Biochemist: The target is a DUF306 domain-containing protein from Weeksella: MMKIKNLFYTSFLSGLFGLSSCTTTAPSTQNEASSTTNLSLFGTWTLSELPKVDLKKSFPAKTPSLTFEPITKKFTGNSGCNNMFGGFSTSQNGLEFTGVGMTRMFCEGVDENAFTSALDNVKTYSIKNETLILYNADKKEVMRLKKSR

The starting design is an 81-residue minibinder: MKEKELKFKYKGKIIGIVYYNKDKPAEIVLKGFSKETAESMVKAAGFKVLKIEKLEDGSYLVIIRPLEDDLPPHIEFEMLR

Folding the sequences together gives this model.
């Protein structure tokens, strides 16, 4: 399991399922990873918009981020202050965060709740041009994030 | 090598203590959390997981190594939803 921001690493893929016998197919064959929806979430996304929030004022030290691992269905992130972690599930355009935990340190001047409350309302997502857009149950945007790695 | 201490806290209580240095693996037992949550907690606290083993009482023994020389003296966790 990796906790590290994912600068692009070259993954090797094996074109031959039968010979995955060994391991040079390592990280082996991720055939299912290419197929549908989950892979588009892969990677690290940095908050770029939060409605009614001035990001520079609310997050002066570190911009909130989310990193998805679609194969394991785990995410990590940062709230602008604290490290976050948990799971997620997807359907076509559905996105649900589950088992969300975080550290609790104090960062003066960081509006951590603006990010965590928006995240708590997420029900669906879309991705266009390296922008991840998250929506609530009423289909209103609750945040936008840019691919950062 | 001198060991340092990092207390894991949850809901205001100490739920585990890691005694660590960069030269040896350290360990912590976490009770009351899923395997995935226990693993995520130690990573969020600044450790790399080397091994995780379920104990008979359902807790998890996590063998870990610090990623940095200096970690805070304690770290508190909150589970949101």
């Amino acid at each position: 399991m990796m906790k590290i921001k994912n600068l692009f690493y070259t993954s090797f893929l094996s074109g031959l399922f039968g010979l995955s016998s060994c391991t040079t197919t390592a990280p082996s064959t991720q055939n299912e990873a290419s197929s549908t929806t989950n892979l588009s979430l892969f990677g690290t996304w940095t908050l770029s918009e939060l409605p009614k929030v001035d990001l520079k004022k609310s997050f002066p030290a570190k911009t909130p981020s989310l990193t998805f691992e679609p194969i394991t269905k785990k995410f990590t992130g940062n709230s602008g202050c604290n490290n976050m972690f948990g799971g997620f599930s997807t359907s076509q355009n559905g996105l649900e965060f589950t088992g969300v935990g975080m550290t609790r340190m104090f960062c003066e001047g960081v509006d951590e709740n603006a990010f965590t409350s928006a995240l708590d309302n997420v029900k669906t997502y879309s991705i266009k041009n390296e922008t991840l857009i998250l929506y609530n149950a009423d289909k209103k945007e609750v945040m936008r994030l840019k691919k950062s790695r | 090598m001198k060991e340092k201490e990092l207390k894991f806290k949850y809901k205001g209580k100490i739920i585990g203590i890691v005694y660590y240095n960069k030269d040896k693996p350290a360990e912590i037992v976490l009770k009351g959390f899923s395997k995935e949550t226990a693993e995520s907690m130690v990573k969020a606290a600044g450790f790399k997981v080397l091994k995780i083993e379920k104990l008979e009482d359902g807790s998890y023994l996590v063998i870990i190594r610090p990623l940095e020389d200096d970690l805070p003296p304690h770290i508190e966790f909150e589970m949101l939803r």

Where do they meet?

Structural biologist: All structures and binding changes here are computed, with no measurement to confirm them. The binder's last strand, residues 75 to 81, pairs through backbone hydrogen bonds with target V100, M102 and R104. Alongside it, the binder's first helix lies over target K74, N83 and F85, with binder S40, M41, A44 and the strand's F77 gathered around F85.

Biochemist: Will S40D with L67S let the binder engage the target more strongly?

Structural biologist: No, far less strongly, the prediction says. Binder S40 rests against target F85, while L67 sits in a loop without lasting target contact. The candidate cannot be placed reliably, so I can only infer that a charge beside that aromatic ring is costly.

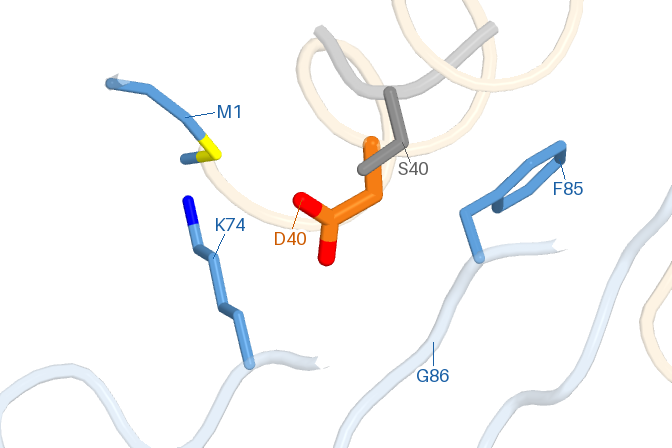
S40D on the earlier pose near target K74 and F85, with the old side chain gray, the new one orange and target residues blue. The close-ups each come from a single predicted structure, whose polar contacts are dashed; the text goes by what most predictions agree on, which may be fewer bonds.

Biochemist: If we make K43N and E76Y, do we lose affinity?

Structural biologist: Yes, predicted affinity falls sharply. On the binder helix, K43 has no regular partner, but strand residue E76 lies against target R104 and pairs with its backbone. No dependable complex emerges; perhaps tyrosine suits that positive neighbour less than an acid does.

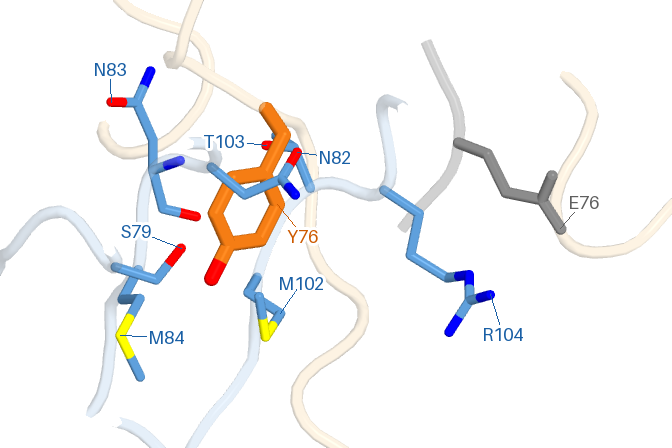
E76Y on the earlier pose near target N83, T103 and R104.

Biochemist: Is E78K with L80S an improvement over the current lead, still the starting design?

Structural biologist: No, it's a large predicted step backward, with no trustworthy pose. Binder E78 forms a salt bridge with target R104, and L80 touches target V100 and M102. Lysine could repel the arginine and serine gives up hydrophobic surface, so either may be responsible.

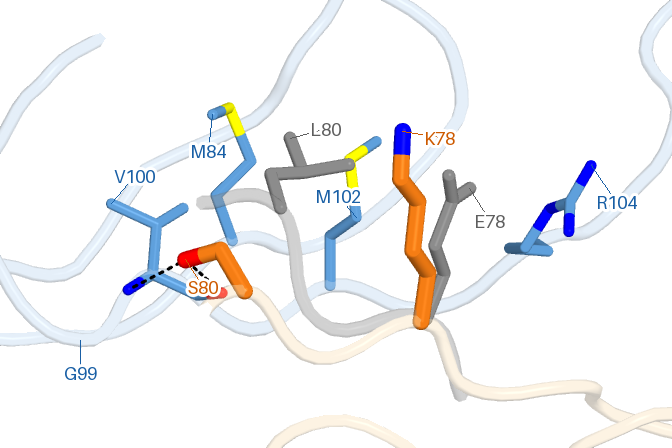
E78K and L80S with target V100, M102 and R104.

Biochemist: How would you characterise the impact of L67I and F77Y on the bound state?

Structural biologist: It is predicted to be destabilised. Binder L67 has no steady role at the interface, whereas F77 nestles against target F85 and T103. Tyrosine's hydroxyl may be hard to accommodate there, though the new arrangement is too uncertain to tell.

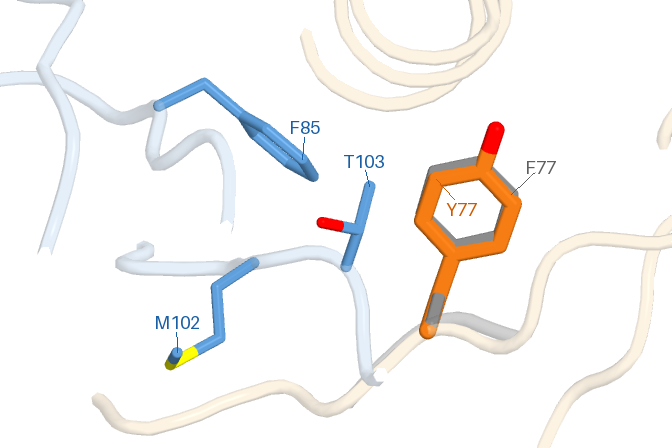
F77Y on the earlier pose near target F85 and T103.

Biochemist: Will E36L with E39R make the binder hold on more strongly?

Structural biologist: No, less strongly in the model. Both helix glutamates meet target K74, E39 through a salt bridge. L36 still touches the lysine, but R39 loses the contact and the pose shifts. Removing two negative charges near a positive one probably weakens the attraction.

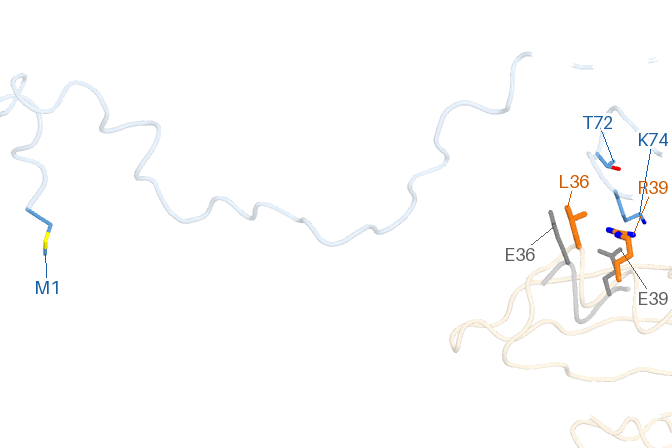
E36L and E39R with target T72 and K74.

Biochemist: Do we lose affinity with I75V and E78R?

Structural biologist: Yes, computed affinity falls. Binder V75 touches target T103 as isoleucine does. R78 keeps the backbone bond to target M102, but sets a positive charge beside R104 in place of a salt bridge, suggesting repulsion. The binder also moves, and its M79 leaves target G101.

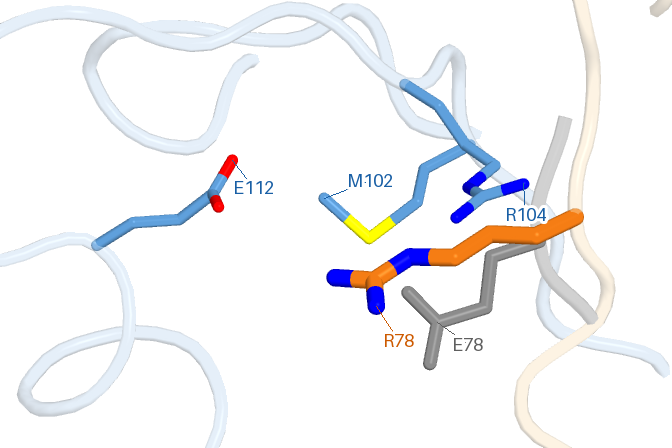
E78R with target M102, R104 and E112.

Biochemist: Does E39G with L80I improve on the current lead?

Structural biologist: No, it's predicted to be on par, so the starting design stays. Binder I80 preserves leucine's contacts with target V100 and M102. G39 gives up the salt bridge to target K74, which suggests that bridge is dispensable, unless isoleucine compensates.

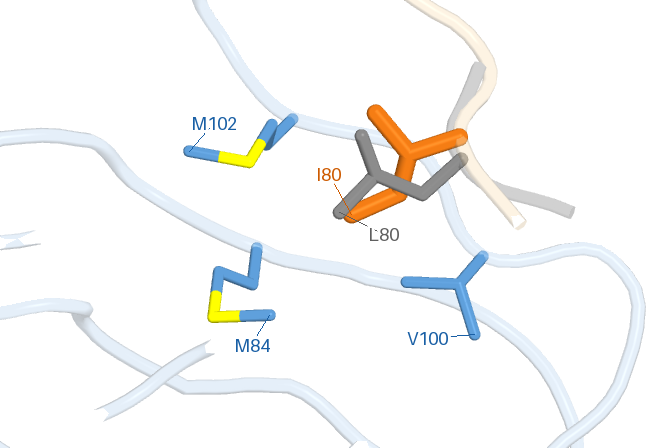
L80I with target M84, V100 and M102.

Biochemist: What do A44G and E76R do to the bound state?

Structural biologist: They greatly destabilise it in the prediction, leaving no convincing pose. Binder A44 touches target F85 and hydrogen-bonds to N83 through its backbone. Glycine removes the methyl group and may loosen the helix, while arginine at binder position 76 could repel target R104.

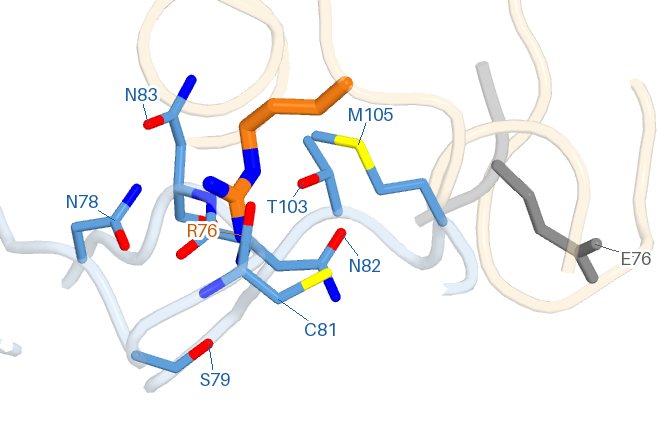
E76R on the earlier pose near target N82, N83 and T103.

Biochemist: Will E78M with R81F let the binder engage more strongly?

Structural biologist: Yes, more strongly, as modelled, and this becomes the current lead. Binder R81's salt bridge to target D120 gives way to a ring lying against V100, L119 and D120, plus backbone bonds to G99 and V100. Binder M78 loses the bridge to target R104 but lies along both M102 and R104.

Elsewhere, binder L80 reaches target T116, binder M79 trades target F85 for G99, and binder E39 loses its salt bridge. Hydrophobic contact and longer strand pairing plausibly outweigh the lost charge pairs, though neither substitution can take sole credit.

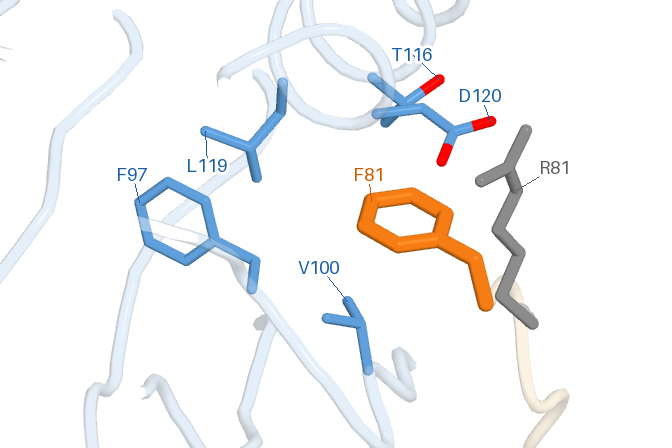
R81F with target V100, L119 and D120.

Biochemist: If we add S40K and M78F, do we lose affinity?

Structural biologist: Yes, expected affinity drops steeply, and the binder's placement becomes uncertain. Lysine may crowd target F85 where serine fits, and a rigid ring may follow target M102 and R104 less well than flexible methionine.

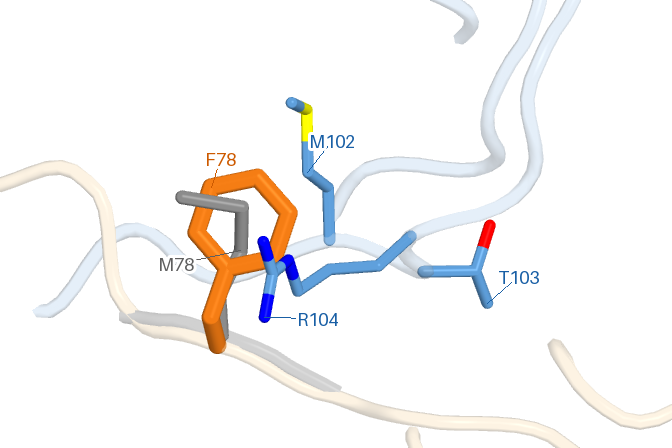
M78F on the earlier pose near target M102 and R104.

Biochemist: Is E76Y with F81M an improvement?

Structural biologist: No, it's a big step backward in the prediction, without a reliable structure. In the current lead, binder E76 has a salt bridge to target R104, which tyrosine cannot make. Methionine may also cover target V100 and L119 less well than binder F81.

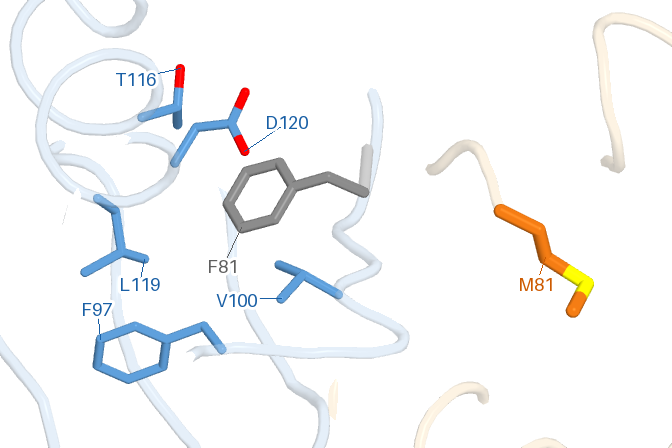
F81M on the earlier pose near target V100, L119 and D120.

Biochemist: How do A44V and M78Q affect the bound state?

Structural biologist: The modelled bound state is stabilised, and both carry forward. Binder V44 trades alanine's backbone bond to target N83 for packing against it, while still touching F85. Q78 keeps methionine's contacts, and binder E39 regains its bridge to target K74. Valine may fill the space better, or polar glutamine may suit target R104; the two effects aren't separated.

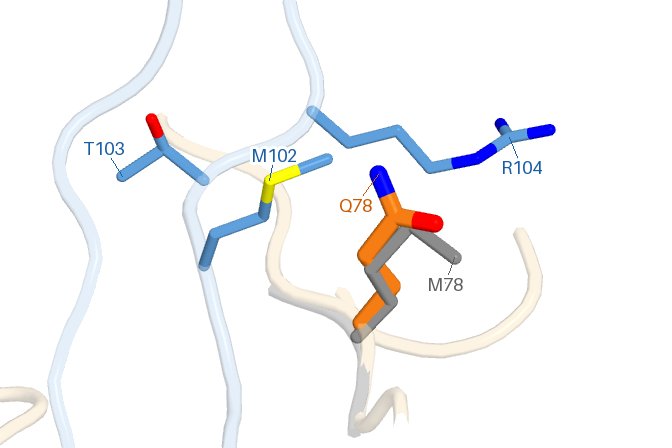
M78Q with target M102, T103 and R104.

Biochemist: Will E39F with V44Y give stronger engagement?

Structural biologist: No, weaker engagement is predicted. Binder F39 loses the bridge to target K74 and finds no replacement. Y44 touches target N83 and F85 as valine does, and binder M79 gains target V100. Since losing that bridge is tolerated in the E39G candidate, I suspect tyrosine's bulk.

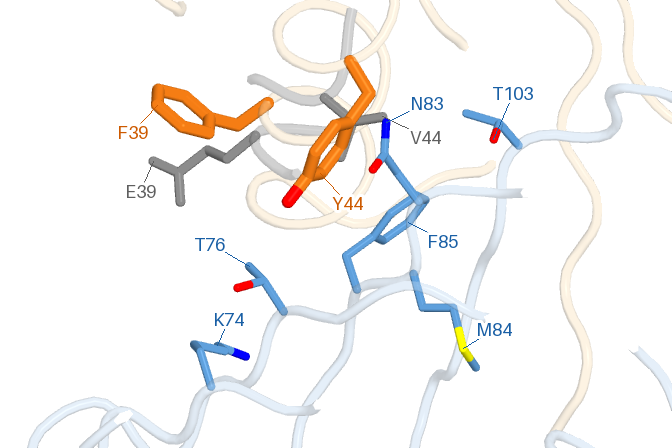
V44Y and E39F with target K74, N83 and F85.

Biochemist: Do F77L and F81H cost us affinity?

Structural biologist: Yes, predicted affinity falls a long way. Binder L77 keeps target T103 but loses F85. H81 only grazes target V100 and D120, losing L119 and the backbone bonds. Binder V44 and M79 pick up target T103 and V100 respectively, apparently too little to replace the phenylalanines.

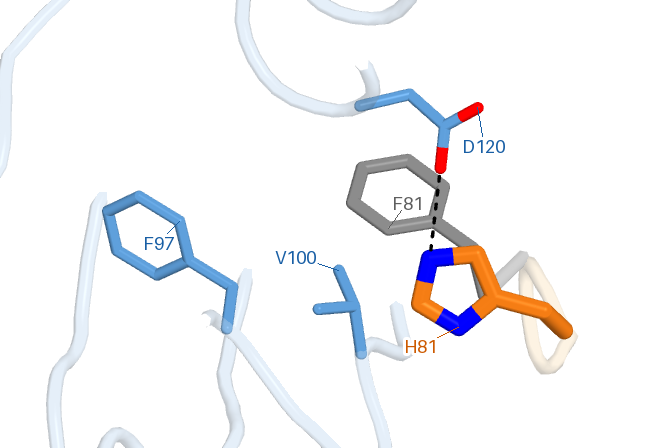
F81H near target F97, V100 and D120, with the old binder laid onto the new pose.

Biochemist: Is S40Y with V44H better than the current lead?

Structural biologist: No, it's a major step backward in the model. Binder Y40 adds target K74 and T76 to serine's contact with F85, H44 retains target N83 and F85, and binder M79 gains target V100. Those contacts don't explain the loss, though two rings may fit poorly beneath the helix.

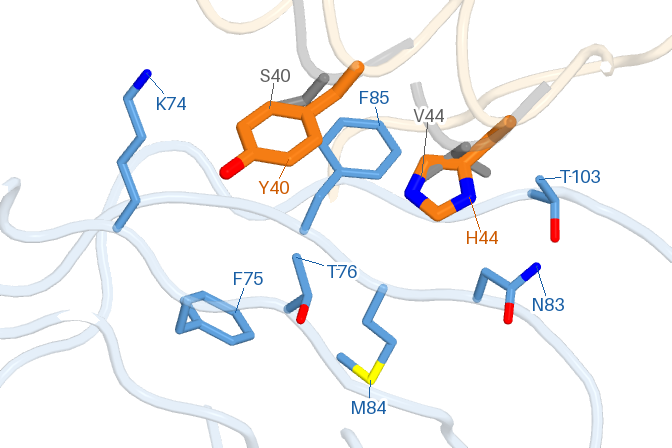
V44H and S40Y with target K74, T76, N83 and F85.

Biochemist: How would you describe the effect of K43N and E76D on the bound state?

Structural biologist: It is predicted to be stabilised, and both join the current lead. Binder N43, like lysine, has no lasting target contact. D76 keeps glutamate's backbone bond, packing and salt bridge with target R104, and binder M79 gains target V100. The shorter acid may position its charge better, but the contacts leave the cause open. K43N also appears in the earlier losing pair with E76Y, which casts more suspicion on that tyrosine.

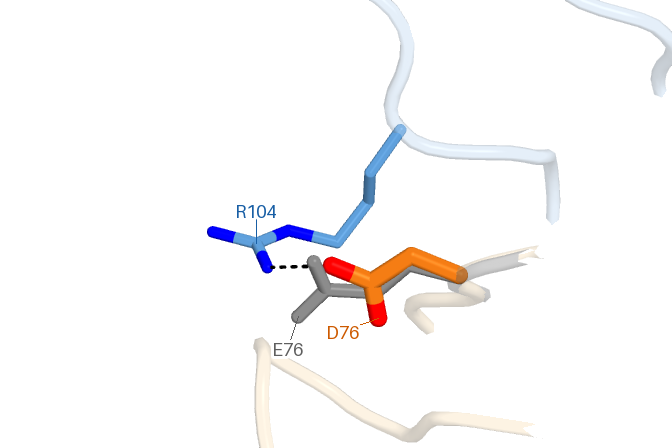
E76D beside target R104, with the old binder laid onto the new pose.

Biochemist: Will E36W with S40I let the binder engage more strongly?

Structural biologist: No, less strongly, by the prediction. Binder W36 reaches beyond target K74 to F85 and G86, and I40 still touches F85. But the pose shifts, binder E39 loses its salt bridge and binder M41 leaves target F85. The larger side chains seem to displace the helix.

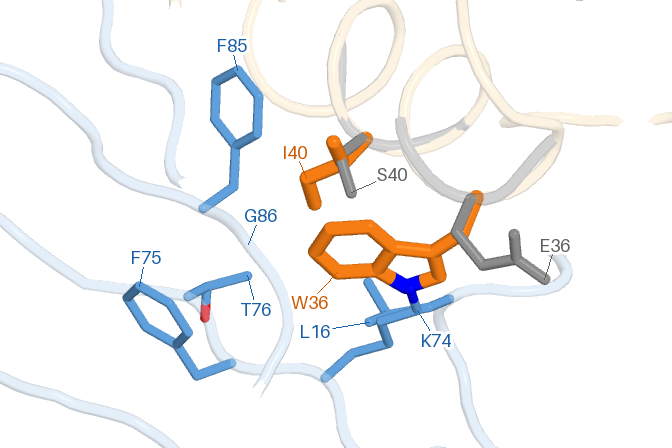
E36W and S40I near target K74, F85 and G86, with the old binder laid onto the new pose.

Biochemist: Which design comes out best overall?

Structural biologist: The one carrying K43N, A44V, E76D, E78Q and R81F, which has a confidently modelled interface and is predicted to bind far better than the start: MKEKELKFKYKGKIIGIVYYNKDKPAEIVLKGFSKETAESMVNVAGFKVLKIEKLEDGSYLVIIRPLEDDLPPHIDFQMLF

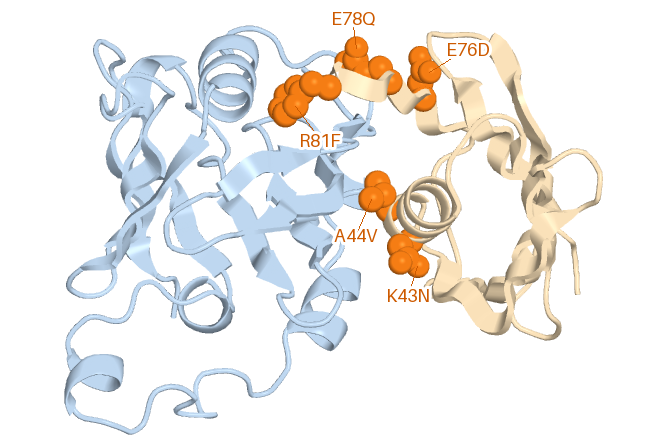
The whole final complex, with the target pale blue, the binder pale orange and side chains that differ from the start as orange spheres.

Biochemist: So what does this target want from a binder?

Structural biologist: The predictions favor a strand pairing with target G99 through R104, using binder positions 76, 78, 80 and 81. They favor an acid at 76, best as aspartate, a flexible neutral residue such as glutamine at 78, and leucine or isoleucine at 80. Phenylalanine suits both 77, against target F85, and 81, against target V100 and L119. On the helix, they favor small serine at 40 and valine at 44, with M41 against target F85 and glutamates at 36 and 39 near target K74, although E39 seems negotiable.

Because substitutions come in pairs, these individual preferences are inferences. The predictions argue against positive charges or aromatic rings facing target R104, serine at binder 80, charge or bulk at 40, and glycine or large rings at 44.